# Reshaping a Four-Helix Minibinder on a GST C-Terminal Domain

The target is a GST C-terminal domain-containing protein from *Bordetella* sp. N. Domains of this family are built mostly from helices. The binder is a 75-residue minibinder. None of the proteins described here was made or tested: the structures are computed, and so is every binding effect.

Target sequence: MVLERFFFFLTDVIAPSHAGFFLQRAGEPDGASLLQGRYATAALQAERFLKHNDYMAGAEFSIADIAAFTILKSLRANVPWDGSQEMAAWFRRVEARPAVQRGLRAFD

Starting design: SEEEKKEKAKKIAEELMKLFRSGDIEKLIELAEKLTPEEMEMVIDIFADMPPESPIEKIFAGIVIFIIYVVKDDN

Co-folded model of the target and the binder:
């Protein structure tokens, strides 16, 4: 489950976002817009993982949450995932972890 | 020497990213677990200072940095 959910965010969310970035730069905004619709849908579907669990791959924090946190944080301007109460609460839980706070400061 | 430590840290950072990009997450975690505190600090600085060619490269570096912190110091 953990690796399955880890790769979900890589394959269904960030990979199409990356392809859309290059389509936009290549002057293909319609293609970029289609890919945005697909990865936004995938990102918002992640809410279902939190319906009965506090974390993306189950009851306990895992590397799946690391992938999800990093990717969703980077997409906040493009995908309104923080309009979901479950997603917003999950994001705050992960963000509050001391190891995640240390990682955030490495980018400062 | 300090230069030898920096060159070693650069090679470790390259291997971590290679394992991440190949999807070999179990080996990535194993390598992260073996880092000394000094190696960890230097590797994280390398990833944080990396000039990305695209936004996704910064995201990948971020994921690896968070994995290192979680593996070494989440407890």
């Amino acid at each position: 489950m953990v690796l399955e959910r880890f790769f979900f965010f890589l394959t269904d969310v960030i990979a199409p976002s990356h392809a859309g970035f290059f389509l936009q730069r290549a002057g293909e905004p319609d293609g970029a817009s289609l890919l945005q619709g697909r990865y936004a849908t995938a990102a918002l579907q992640a809410e279902r993982f939190l319906k009965h669990n506090d974390y993306m791959a189950g009851a306990e924090f895992s590397i799946a949450d690391i992938a999800a946190f990093t990717i969703l944080k980077s997409l906040r301007a493009n995908v309104p995932w923080d309009g979901s109460q479950e997603m917003a609460a999950w994001f705050r839980r992960v963000e509050a972890r001391p190891a995640v706070q240390r990682g955030l400061r490495a980018f400062d | 020497s300090e230069e030898e430590k920096k060159e070693k840290a650069k090679k470790i950072a390259e291997e971590l990213m290679k394992l991440f990009r190949s999807g070999d997450i179990e080996k990535l975690i194993e390598l992260a677990e073996k880092l000394t505190p000094e190696e960890m600090e230097m590797v994280i600085d390398i990833f944080a200072d990396m000039p990305p060619e695209s936004p996704i490269e910064k995201i990948f570096a971020g994921i690896v940095i968070f994995i290192i912190y979680v593996v070494k110091d989440d407890n």

## The site

The target offers a largely nonpolar helical surface. At one end lie L3, F6, F7 and L10; nearby are I14, S17, H18 and F21. I63, I66, F69, T70 and I71 form a middle stretch, and V100, G103, A106 and F107 lie along another helix. Positive charge comes from R97 and R102.

The starting binder covers this surface mainly with its helix 4, residues 55 to 74, while F20 on helix 1 and I25 on helix 2 reach the target's L3, F6, F7 and L10. Each variant below was built on the working design, meaning the best-ranked design up to that point.

## E53K

This mutation replaced an acid with a base in the loop before helix 4. The binder's E53 had only a marginal contact with target R25. Predicted affinity was essentially unchanged, and the working design stayed as it was. K53 found no steady partner on the target. The likely reason is that this position sits at the rim, where neither charge had much to engage.

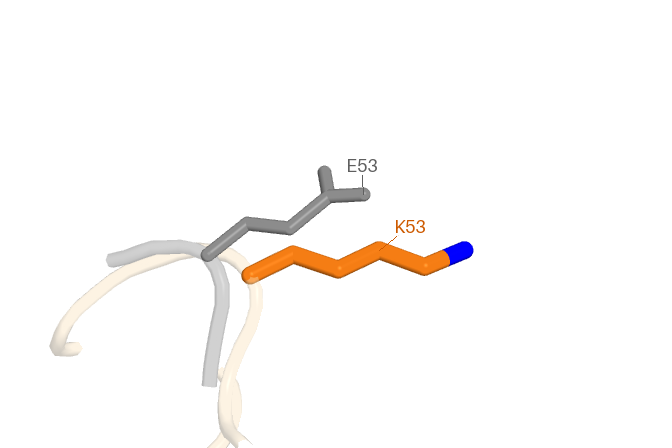
Close-up of E53K, old side chain gray and new one orange; target residues are blue in these views, but none is close enough to be drawn here. These views use one predicted model apiece and draw its polar contacts as dashes; some don't hold up in repeat predictions, and the text doesn't count them.

## I56Y

Binder residue 56 sits near the start of helix 4, where isoleucine packed against target I14 and H18. Tyrosine took its place. The variant was computed to be favorable and became the working design. Y56 kept both contacts, added F21 and S17, and hydrogen-bonded to S17 through both its side chain and its backbone. Tyrosine probably suits this spot because its ring can cover nonpolar neighbors while its hydroxyl serves the polar serine.

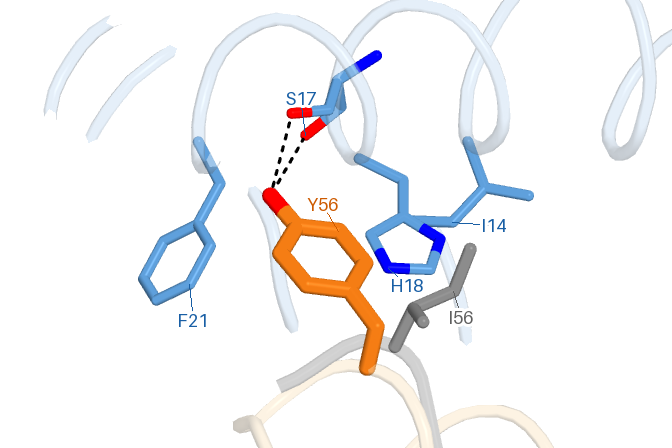
Close-up of I56Y with target residues I14, S17, H18 and F21.

## F66L

In the middle of helix 4, the binder's F66 lay against target I66, F69, T70, V100, G103 and L104. The mutation to leucine kept the position nonpolar but made it smaller. By the model, this variant was more likely to bind, and it was carried forward. L66 held only I66, V100 and G103, while the binder's I65 gained G103 and A106. A count of contacts at residue 66 would not have foretold the result; perhaps the smaller side chain relieved crowding.

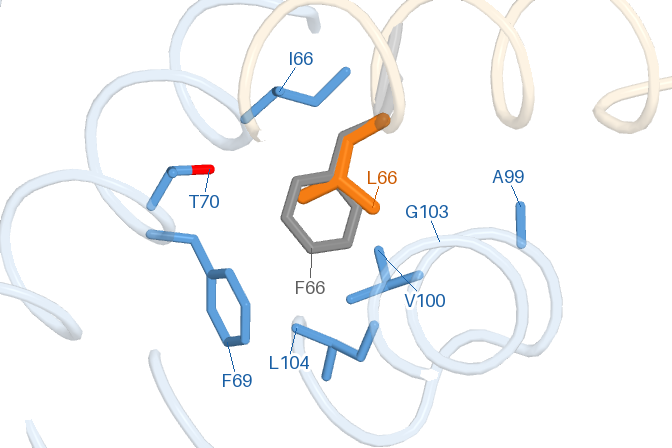
Close-up of F66L with target residues I66, F69, T70, A99, V100, G103 and L104.

## Y69E

The binder's Y69, further along helix 4, packed on target A99, R102 and G103. Glutamate exchanged the aromatic ring for a negative charge. The variant ranked level with the working design, which was retained. E69 formed a salt bridge with R102 and still touched A99, but the binder's D74 lost its salt bridge with R97. The new charge pairing may simply have offset what was lost.

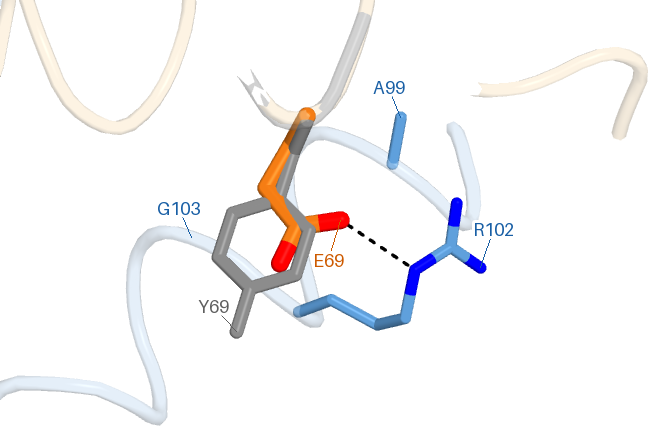
Close-up of Y69E with target residues A99, R102 and G103.

## K58R

Binder K58, on helix 4, rested against target F107. Arginine preserved the positive charge in a larger side chain. The model saw no real difference in binding, so the working design did not change. R58 packed on F107 just as lysine had, which fits so conservative a swap.

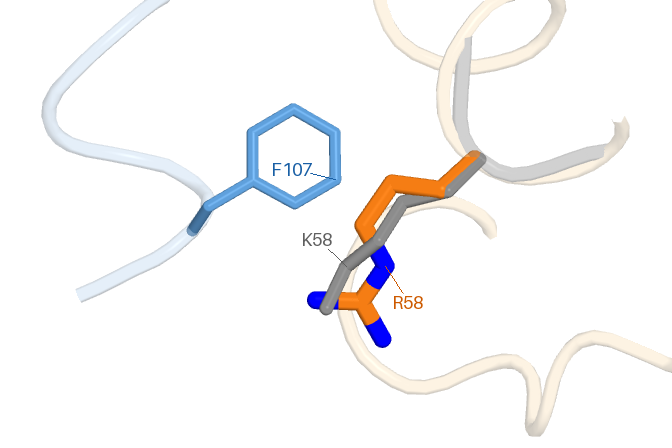
Close-up of K58R with target residue F107.

## F20D

On helix 1, the binder's F20 packed on target L10. Here the aromatic ring gave way to a short, charged aspartate. The mutation was predicted to diminish binding greatly, and it was not kept. D20 had only marginal contact with F6 and L10. Elsewhere, the binder's I25 lost F7, and Y56 lost its hydrogen bond to the backbone of S17. A charged group is a poor match for this nonpolar patch, which probably accounts for much of the drop.

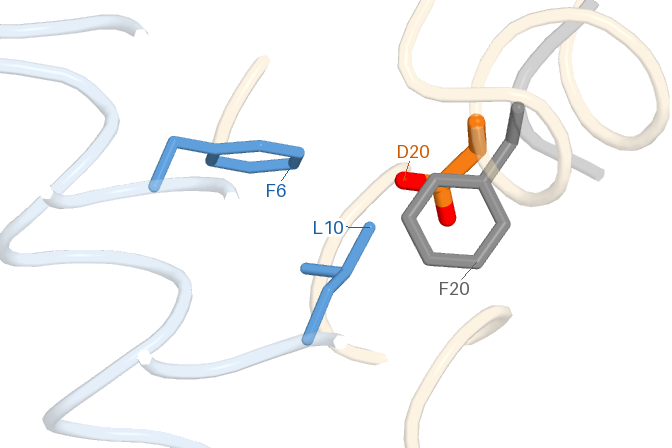
Close-up of F20D with target residues F6 and L10.

## I25L, Y56N and I67V

Three binder positions changed together. I25 had packed on target L3, F6 and F7; Y56 had its contacts with I14, S17, H18 and F21; I67 had touched I66. The variant ranked lower, and the working design stood. L25 exchanged F7 for I63, V67 kept I66 and added I63, and N56 retained only H18. The loss of the tyrosine's ring and hydrogen bonds is a plausible contributor, but the three effects cannot be separated.

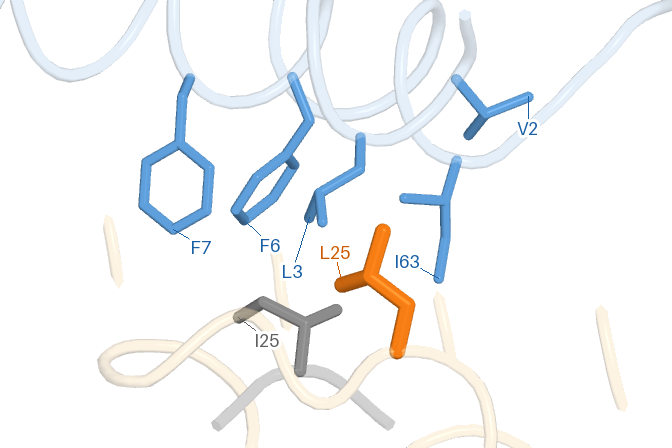
Close-up of I25L with target residues V2, L3, F6, F7 and I63.

## Y69L

Position 69 was changed again, this time from tyrosine to leucine, a nonpolar residue with no ring. Y69 still packed on target A99, R102 and G103. Predicted affinity barely moved, and the working design was kept. L69 touched only R102. The lost contacts would suggest a penalty, yet none appeared, so this position seems tolerant.

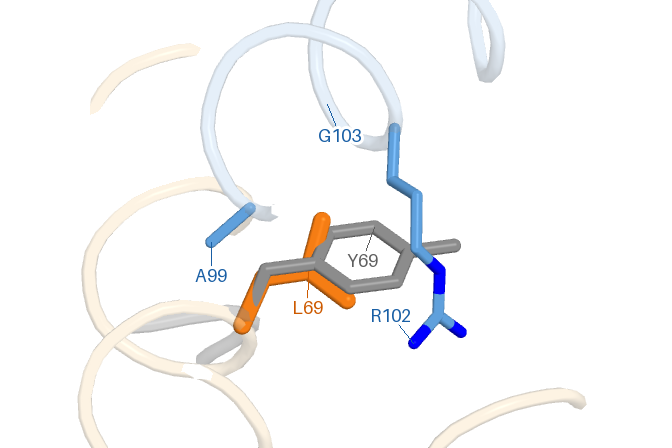
Close-up of Y69L with target residues A99, R102 and G103.

## S54T, Y69E and V70H

This variant combined three mutations in the binder. S54, in the loop, packed on target F21; Y69 had the contacts just described; V70 packed on F61 and I66. Together the changes were predicted to boost binding, and the variant became the working design. T54 reached F22 as well as F21, E69 made its salt bridge with R102, and H70 kept both of valine's contacts. Since Y69E alone had made no difference, the gain probably needed S54T, V70H or the combination; which one is unresolved.

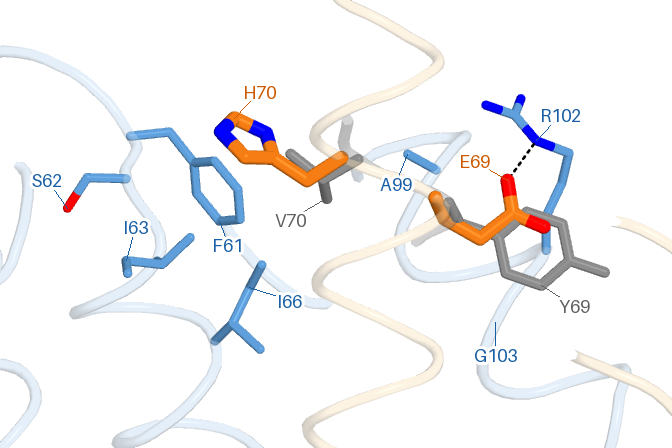
Close-up of Y69E and V70H with target residues F61, S62, I63, I66, A99, R102 and G103.

## L66F

This mutation returned phenylalanine to binder position 66, where leucine now packed on target I66, F69, V100 and G103. The change was computed to be unfavorable and was dropped. F66 kept those contacts and added L104, but the binder's I65 lost A106, and I67 lost F6 and I63. As before, leucine ranked above phenylalanine despite touching less, consistent with the larger ring disturbing its neighbors.

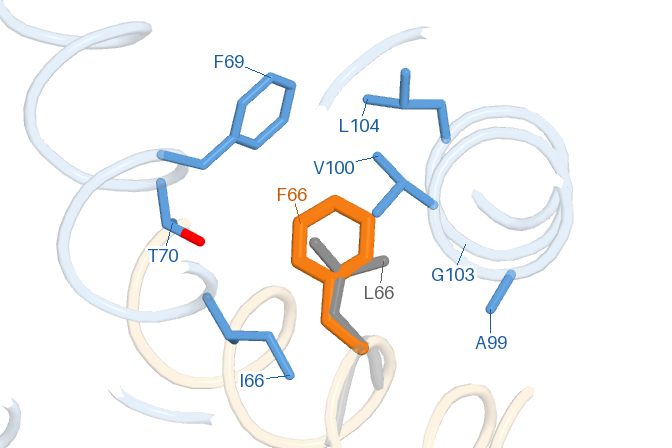
Close-up of L66F with target residues I66, F69, T70, A99, V100, G103 and L104.

## I25W, E26Q and A48Y

Two mutations fell on the binder's helix 2 and one on helix 3. I25 packed on target L3, F6 and F7, E26 on L3, and A48 on A106 and F107. Predicted affinity fell sharply, leaving the working design in place. W25 gained L10 but lost L3, and Q26 had no steady contact. Y48 hydrogen-bonded to the backbone of R102 and G103, yet the binder's I65 lost G103, A106 and F107. Bulk at position 48 may have displaced I65, though the share of each mutation is unknown.

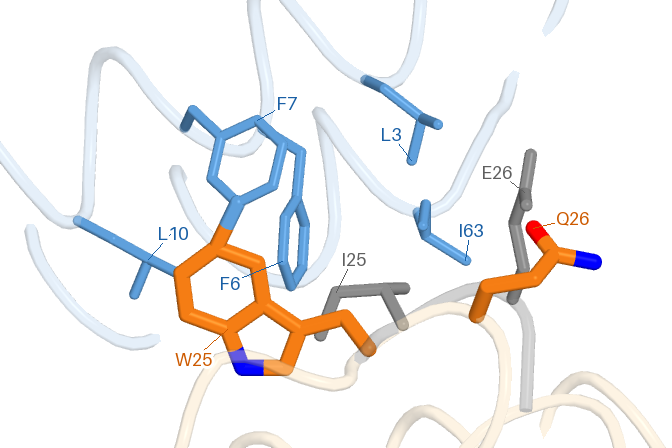
Close-up of I25W and E26Q with target residues L3, F6, F7, L10 and I63.

## E69H

E69 of the binder packed on target A99 and R102 and held a salt bridge with R102. Histidine removed the negative charge. The variant came out even with the working design, which remained. H69 packed on A99, R102 and G103, and the binder's D74 regained a salt bridge with R97. These new contacts may have made up for the missing one.

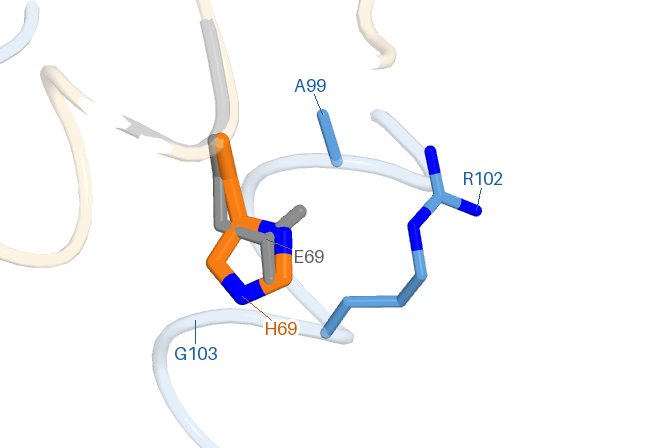
Close-up of E69H with target residues A99, R102 and G103.

## E69Q

Glutamine kept nearly the size of glutamate at binder position 69 but not its charge; the contacts at stake were again those with target A99 and R102. No meaningful change in binding was predicted, and the working design held. Q69 touched the same two residues, with a hydrogen bond to R102 in place of the salt bridge. A polar, uncharged partner for R102 seems to serve about as well here.

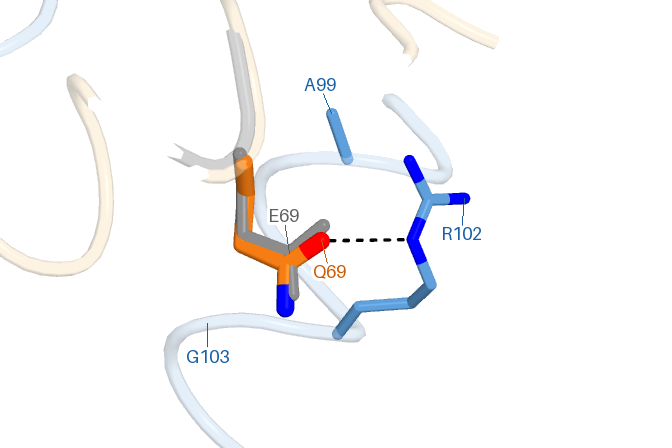
Close-up of E69Q with target residues A99, R102 and G103.

## E69Y, H70D and K72L

Near the end of the binder's helix 4, E69 engaged target A99 and R102, H70 packed on F61 and I66, and K72 had no steady contact. All three were mutated. The variant was less likely to bind, by the model, and was set aside. Y69 packed on A99, R102 and G103, D70 still lay against F61 and I66, and L72 touched nothing steadily. An acid beside two nonpolar residues is a possible cause, but the mutations were not tested apart.

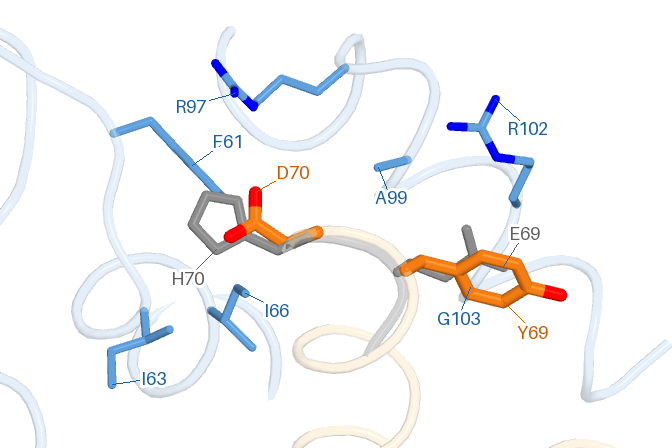
Close-up of E69Y and H70D with target residues F61, I63, I66, R97, A99, R102 and G103.

## I25S, I29F and D73E

The binder's I25 packed on target L3, F6 and F7; I29 made slight contact with I63; D73 packed on A99 and formed a salt bridge with R102. The triple variant was predicted to bind far more weakly and was not adopted. S25 scarcely met its old partners, F29 packed on I63, and E73 paired with R97 instead of R102. Small, polar serine is a poor filler for a nonpolar patch and may explain much of the loss, though the grouping prevents proof.

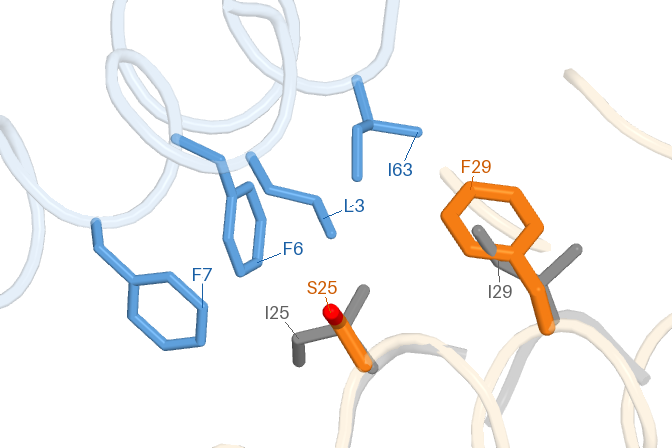
Close-up of I25S and I29F with target residues L3, F6, F7 and I63.

## K58L

Binder K58, packed on target F107, was changed to leucine, giving up its charge. The variant ranked about equal to the working design, which was kept. L58 made only slight contact with F107. Since arginine had also made no difference, this position appears to contribute little.

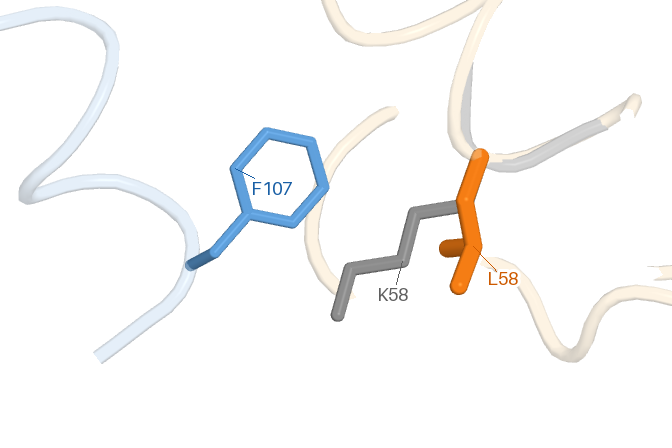
Close-up of K58L with target residue F107.

## I25M, K58E and I65W

In the binder, I25 packed on target L3, F6 and F7, K58 on F107, and I65 on G103, A106 and F107. The three mutations together were computed to be strongly unfavorable, so the working design was unchanged. M25 and E58 had no steady contact, and W65 kept G103 and A106 but lost F107. Loss of nonpolar packing at both ends of the site is the likeliest reading, with no way to divide the blame.

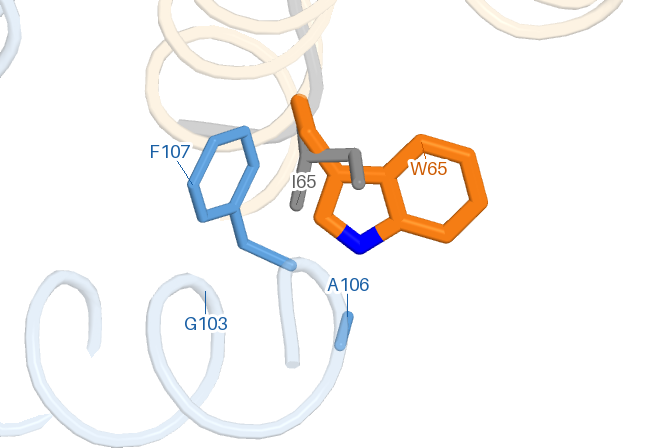
Close-up of I65W with target residues G103, A106 and F107.

## The final design

The best-ranked design was the one carrying S54T, I56Y, F66L, Y69E and V70H. Its predicted affinity is far above that of the starting design.

Final design: SEEEKKEKAKKIAEELMKLFRSGDIEKLIELAEKLTPEEMEMVIDIFADMPPETPYEKIFAGIVILIIEHVKDDN

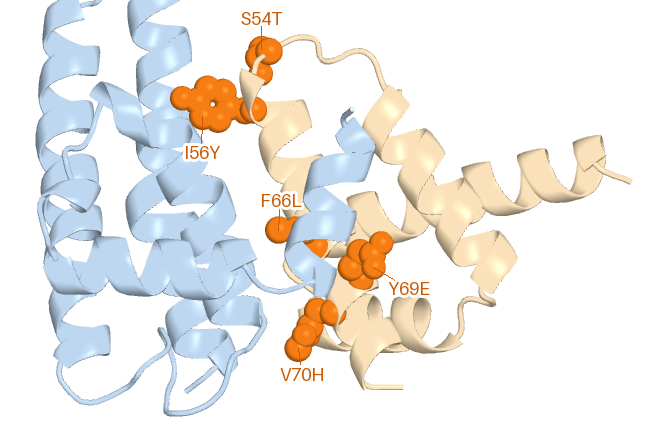
The whole final complex, target pale blue and binder pale orange, with the side chains that differ from the start shown as orange spheres.

## What this target wants from a binder

The predictions favor a nonpolar core with polar groups placed where the target can answer them. At binder position 20, an aromatic residue facing target L10 is favored, and aspartate should be avoided. At position 25, isoleucine against L3, F6 and F7 is the safest choice: leucine, tryptophan, serine and methionine all appeared in lower-ranked variants, though always alongside other mutations.

Position 56 favors tyrosine, which combines ring packing with hydrogen bonds to S17. Position 66 favors leucine over phenylalanine, a preference seen in both directions. Binder residues I59, I63, I65 and I67 add nonpolar contacts along helix 4. The first two were never varied, and the others changed only in groups, so their importance is inferred.

Near R102, position 69 is forgiving: glutamate, glutamine, histidine, leucine and tyrosine ranked about alike when exchanged singly. D73 also pairs with R102, but its own value was not isolated. Threonine at 54 and histidine at 70 came with a gain whose source is uncertain. Positions 53 and 58 tolerated the single changes tried, so they are places to adjust other properties.

Above all, the predictions advise against placing charge in the nonpolar patch around L10, and against judging a mutation by how many contacts it makes.